The starting design is a 122-residue nanobody that finds no settled position when modelled against its target, the bacterial phosphocarrier protein HPr.

The target sequence is: MVEAKVILQNPTGLHARPASIFVTQAAKFKSDIFIVKDGKEVNAKSILNILAIGAKKGDEITLKIAGEDEKEALDTLVKLLEGLNE

The starting nanobody is: EVQLVESGGGLVQPGRSLTLSCAASGFTVSDNVVGWYRQAPGKQRELVALIGIKGTKYADSVKGRFTISRDNAKNSIYLQMNSLRPEDTALYYCAKPKGAVVVLRVPRNAYWGQGTQVTVSS

Here is the predicted structure of the unmutated complex.
């Protein structure tokens, strides 16, 4: 298992389009992928779970990934998050 | 234009204190994540402390000794360094990460200041 802690700086956080972009990419990996916020862990391959966590600008979240492609998934998804512009 | 200017470095004896300052322009420090990083000779740059909209984060090696703060009126951030040790000797940088998320480590892309030298030695 690998993880990364990040602070969201984009205006919408993980809402609407950013959430959709993230989930689409996360679904391409074989690993289990989770987002943790305030001790609540949700399946990051589910758009409904991502939206429900309510992650917005200024929030800290943890991306947790476990599986055979966990290192590639972490690197790709962190880069994707860093490149968000909304 | 984003600029970050560090000051307050110097030569101090072990166990003493210093306050570093970083004057920011081109963005509002209270609306962004801004932080202190350091690079010791022959070592990789490392995160020291971050201040964001909702709180602060510290490297384990400085917890309890260093405090990051900001002054919104002066658009500046500060690093209060107490109980300084020789291993704190480094070039200290103020930085604003550019990405839509800020990892709790050295960012791949950031606006950097020039750095201010802190030397802790007898």
């Amino acid at each position: 298992m690998v993880e990364a802690k990040v602070i969201l700086q984009n205006p919408t956080g993980l809402h609407a389009r950013p959430a959709s972009i993230f989930v689409t990419q996360a679904a391409k990996f074989k690993s289990d992928i989770f987002i943790v916020k305030d001790g609540k862990e949700v399946n990051a391959k589910s758009i409904l779970n991502i939206l429900a966590i309510g992650a917005k600008k200024g929030d800290e979240i943890t991306l947790k990934i476990a599986g055979e492609d966990e290192k590639e998934a972490l690197d790709t998804l962190v880069k994707l998050l860093e490149g968000l512009n909304e | 234009e984003v600029q970050l200017v560090e000051s307050g470095g110097g030569l101090v004896q072990p166990g003493r204190s210093l306050t570093l300052s970083c004057a920011a322009s081109g963005f509002t420090v209270s609306d962004n994540v801004v932080g202190w990083y350091r690079q010791a000779p022959g070592k990789q740059r490392e995160l020291v402390a971050l201040i964001g909209i909702k709180g602060t984060k510290y490297a384990d090696s400085v917890k309890g000794r260093f405090t990051i703060s900001r002054d919104n009126a002066k658009n500046s951030i500060y690093l209060q360094m107490n109980s300084l040790r020789p291993e704190d000797t480094a070039l200290y940088y103020c930085a604003k990460p550019k990405g839509a998320v800020v990892v709790l480590r050295v960012p791949r892309n950031a606006y950097w200041g020039q750095g201010t030298q802190v030397t802790v030695s007898s």

Residues are numbered consecutively along each chain, not by an antibody scheme. All structures and binding outcomes here are computational estimates, and none has been measured. Each variant is compared with the parent sequence, the best design up to that point.

With T56I, the binder is predicted to bind the target much as before. The mutation replaces a CDR2 threonine with a larger, wholly nonpolar side chain. I56 makes no lasting contact with HPr, so the added hydrocarbon apparently has nothing to rest against.

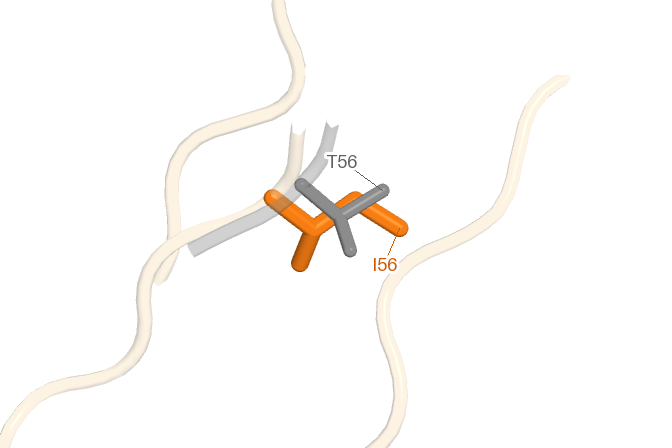
T56I, with the old side chain in gray and the new in orange; target residues, otherwise blue, are too distant to appear. These views use one predicted model apiece and draw its polar contacts as dashes; the text goes by what most predictions agree on, which may be fewer bonds.

The complex formed by the binder bearing G99T is expected to be about as tight as the parent's. A flexible CDR3 glycine gains a branched side chain with a hydroxyl group, but the nanobody's placement remains uncertain.

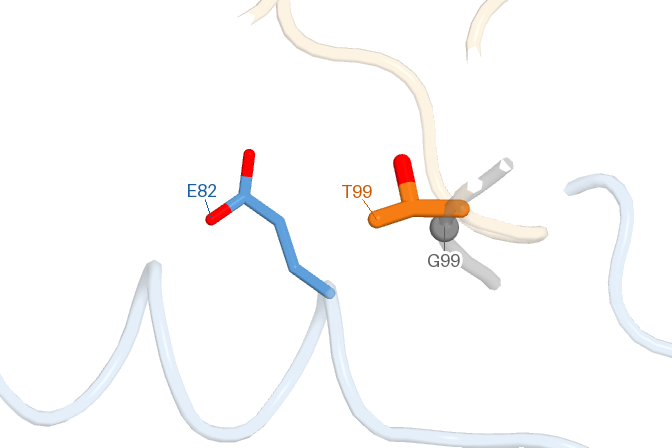
G99T, shown with E82 of the target.

For the P97S variant, the computed result is parity with the parent sequence. Serine frees the backbone from the proline ring near the start of CDR3, yet no definite binding mode follows.

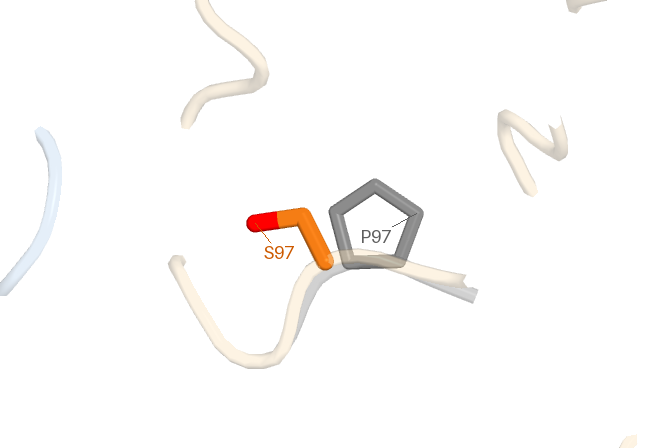
P97S, with no target residue near enough to draw.

Introduced into the parent sequence, A100V/V103P/L104G produces a loss in predicted binding. Proline removes a backbone hydrogen-bond donor and glycine adds flexibility, either of which could disfavor a useful CDR3 shape. Neither design docks reliably, however, and the loss cannot be assigned to one mutation.

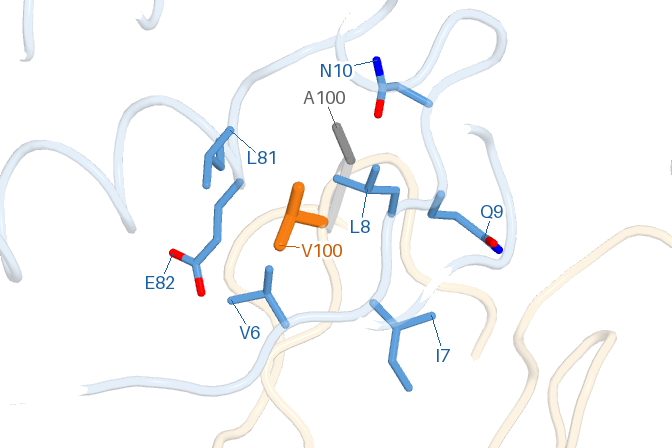
A100V among target residues V6 to N10, L81 and E82.

With A100Q/V101I/V102M, the binder is expected to hold the target less avidly. Three consecutive CDR3 side chains grow, so crowding is conceivable, but there is no defined interface against which to check that idea.

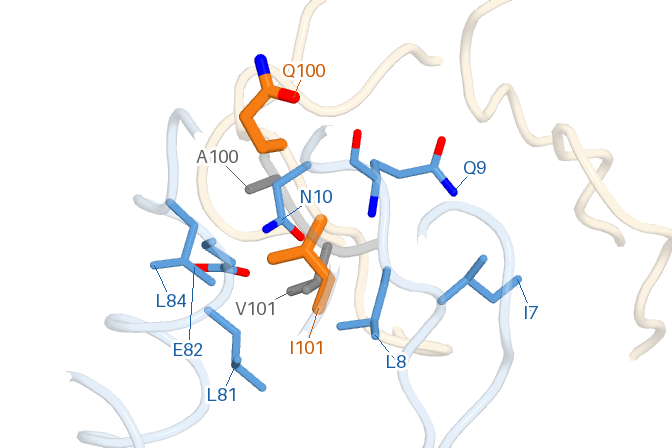
A100Q and V101I, with target residues including I7, Q9, L81 and E82.

The complex bearing G99Y/V101Y/V102I is modelled as looser than the parent's. Tyrosine often serves antibody interfaces well, offering both a broad ring and a hydroxyl group. Here two of them, together with an isoleucine, leave the nanobody still without a clear seat.

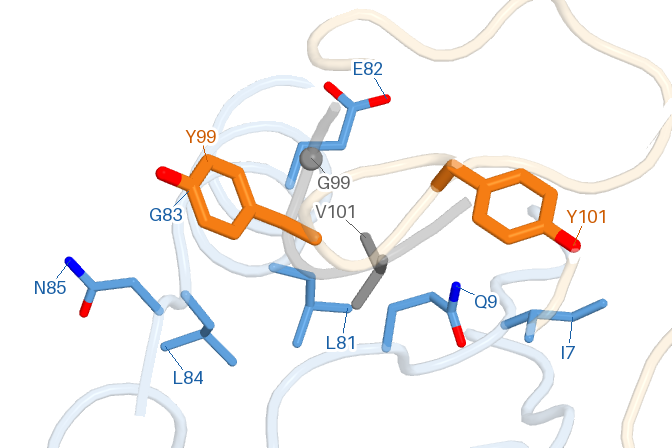
G99Y and V101Y, with target residues I7, Q9 and L81 to N85.

For V101S, predicted binding is about level with the parent sequence. A nonpolar CDR3 side chain becomes small and polar, and neither version can be placed on HPr with confidence.

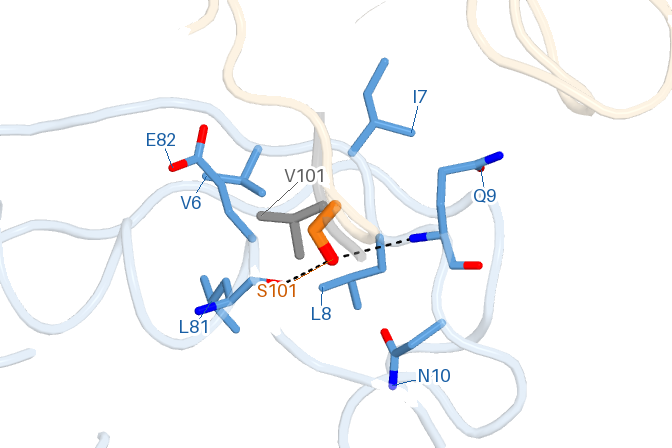
V101S, with target residues V6 to N10, L81 and E82.

Introducing P97T produces a computed loss in binding. Since serine is tolerated here, threonine's branching next to the backbone is a likelier cause than removal of the proline, although no dependable contacts support the inference.

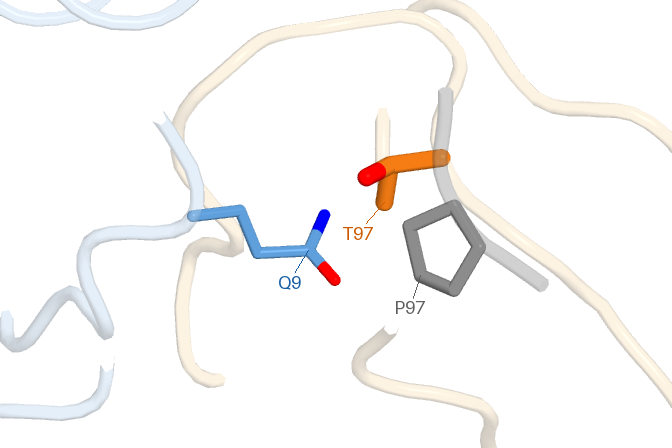
P97T, shown with Q9 of the target.

With G99A, the binder is predicted to bind about as before. The new methyl group rests against target E82, but this contact brings no clear advantage, and the mutation is not kept.

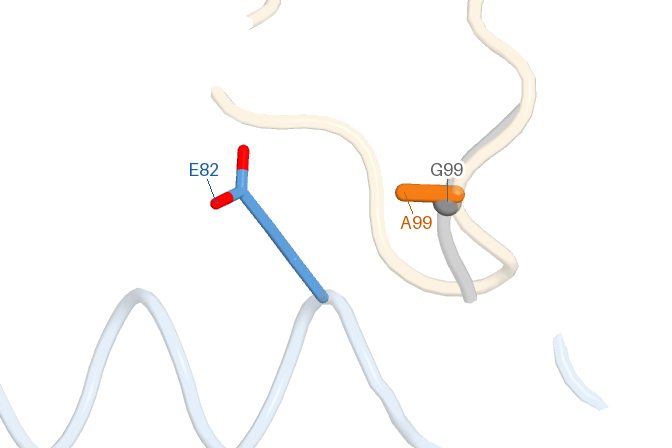
G99A, shown with E82 of the target.

The complex bearing R108S is expected to differ little in strength from the parent's. CDR3 gives up a long, positively charged side chain, which has no identifiable partner while the nanobody's orientation is unresolved.

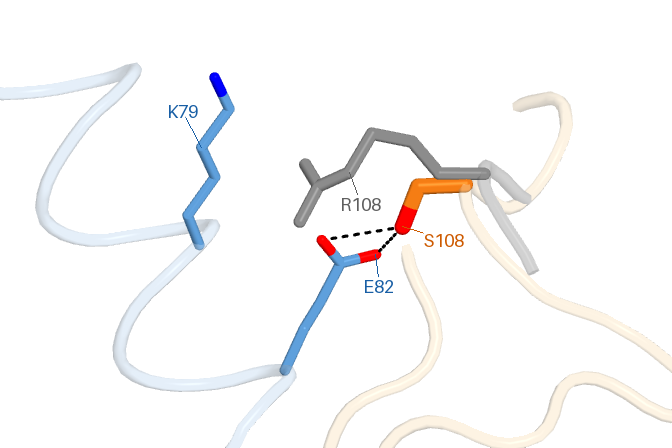
R108S, with target residues K79 and E82.

For P97A, the modelled result is parity. A97 only grazes target Q9. Like serine, alanine is small, unbranched and tolerated at this position, and the starting design remains the parent sequence.

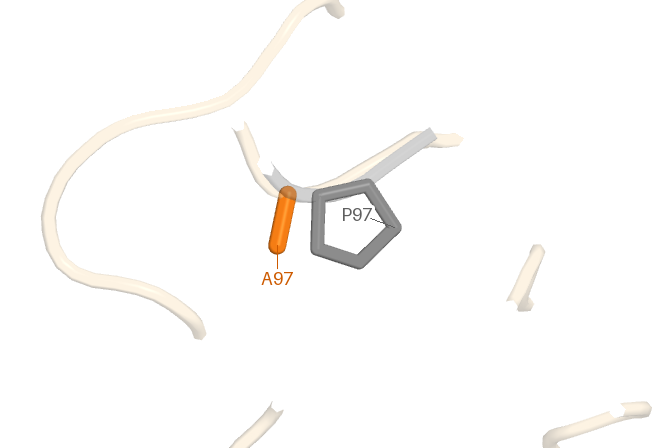
P97A, with no target residue within drawing distance.

Introduced into the parent sequence, R105L produces a large gain in predicted binding and is carried forward. The nanobody now takes a defined position, although L105 itself, in CDR3, has no persistent contact with HPr. Binder V101 forms a backbone-to-backbone hydrogen bond with I7 in a target strand. Binder R108 makes salt bridges with target D75 and E82 and lies against the helix residue K79, despite their like charges.

The effect of leucine therefore seems indirect. It may favor a loop shape that presents these residues, or remove a charge that is awkward at this spot; the contacts do not say which.

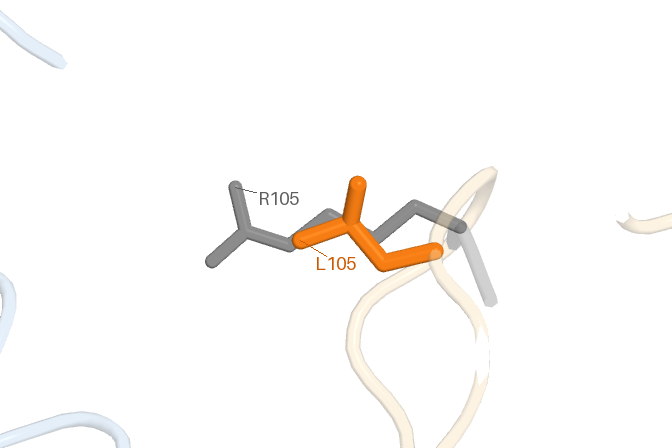
R105L, with no target residue close enough to show.

With G99S/V101I/R108K, the binder is predicted to bind far less avidly, and its defined position is lost. In the parent sequence, G99 brushes target Q9 and E82, V101 pairs with the backbone of target I7, and R108 bridges to target D75 and E82. All three mutations thus fall at the interface and could disturb the hold on strand and helix together, but this variant cannot apportion the damage.

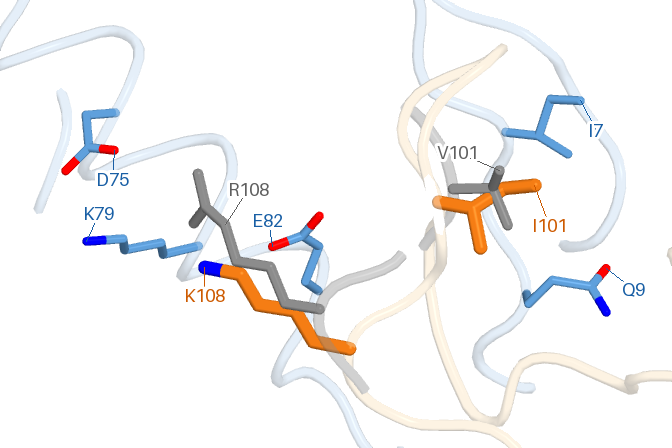
V101I and R108K, with target residues I7, Q9, D75, K79 and E82.

The complex bearing T56I/K98I/L104G is computed to be much tighter, and this variant becomes the parent sequence. None of the three positions touches HPr consistently, before or after. The new proximity of binder K54 to target K56 pairs like charges and does not explain the gain. Better loop conformation is a possible cause, but no single mutation can take the credit: T56I alone is neutral in the starting design, and L104G also occurs in an earlier losing combination.

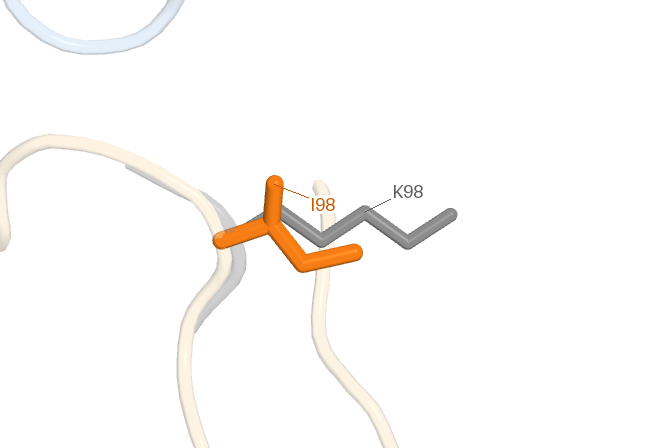
K98I, with no target residue near enough to appear.

For R108K alone, the result is a predicted loss relative to the parent sequence. R108 forms salt bridges with target D75 and E82 and packs against K79 and E82, whereas K108 merely skims the latter two. Positive charge alone is apparently insufficient. Arginine's longer reach and flat guanidinium group, with its several hydrogen-bond donors, probably suit these carboxylates better than lysine's single amine. The earlier tolerance of serine here belongs to a design with no established interface to lose.

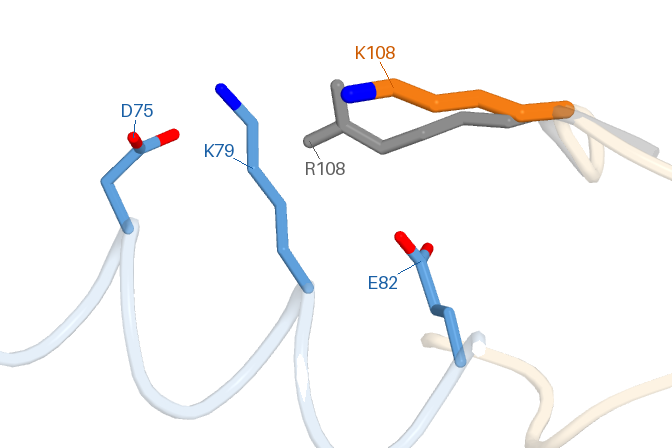
R108K, with target residues D75, K79 and E82.

Introduced into the parent sequence, G55V produces a gain in modelled binding and is retained. The CDR2 glycine has no stable contact, while valine packs against target I7, a natural pairing of branched hydrocarbons. Binder V33 gives up its own contact with I7, so the net gain suggests that V55 is better placed to cover this nonpolar side chain.

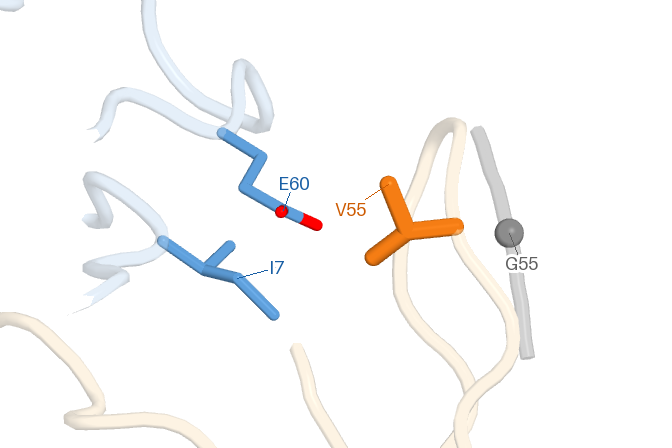
G55V, with target residues I7 and E60.

The best design overall carries G55V/T56I/K98I/L104G/R105L. It has a confidently modelled interface and is predicted to bind far better than the starting nanobody.

Its sequence is: EVQLVESGGGLVQPGRSLTLSCAASGFTVSDNVVGWYRQAPGKQRELVALIGIKVIKYADSVKGRFTISRDNAKNSIYLQMNSLRPEDTALYYCAKPIGAVVVGLVPRNAYWGQGTQVTVSS

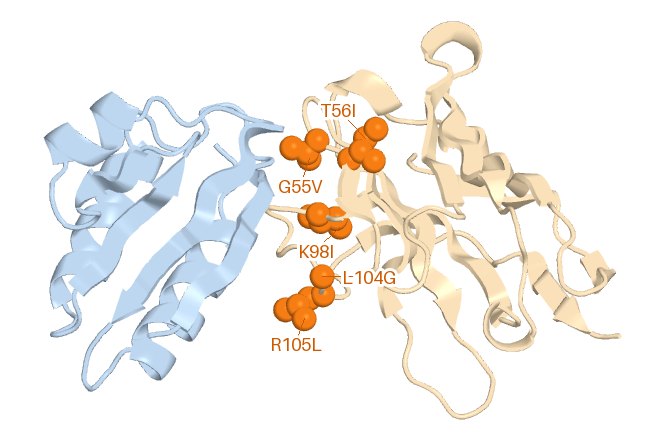
The whole final complex, with the target in pale blue, the binder in pale orange and the side chains that differ from the start as orange spheres.

The predictions favor a binder that pairs with a strand of HPr and also grips the neighboring helix. In CDR3, V101 and V103 hydrogen-bond to the backbone of target I7 and K5 respectively, so these positions call for strand-compatible residues such as valine. The small A100 fits against target L81, and position 108 is best served by arginine, which lies on target K79 and keeps its salt bridge to E82 in the final design.

In CDR2, a compact nonpolar side chain at 55 covers target I7, I53 rests on target K57 and G58, and the binder's K54 and K57 meet the acidic D59 and E60 of HPr. In CDR1, D31 and V33 add backbone hydrogen bonds to target K57 and Q9.

Away from the contacts, the predictions favor leucine over arginine at 105, and I56, I98 and G104 as a set, which together account for the largest computed gains. They disfavor lysine at 108 and, on the less certain evidence of poorly placed designs, threonine at 97 and the combinations that add bulk across positions 99 to 102.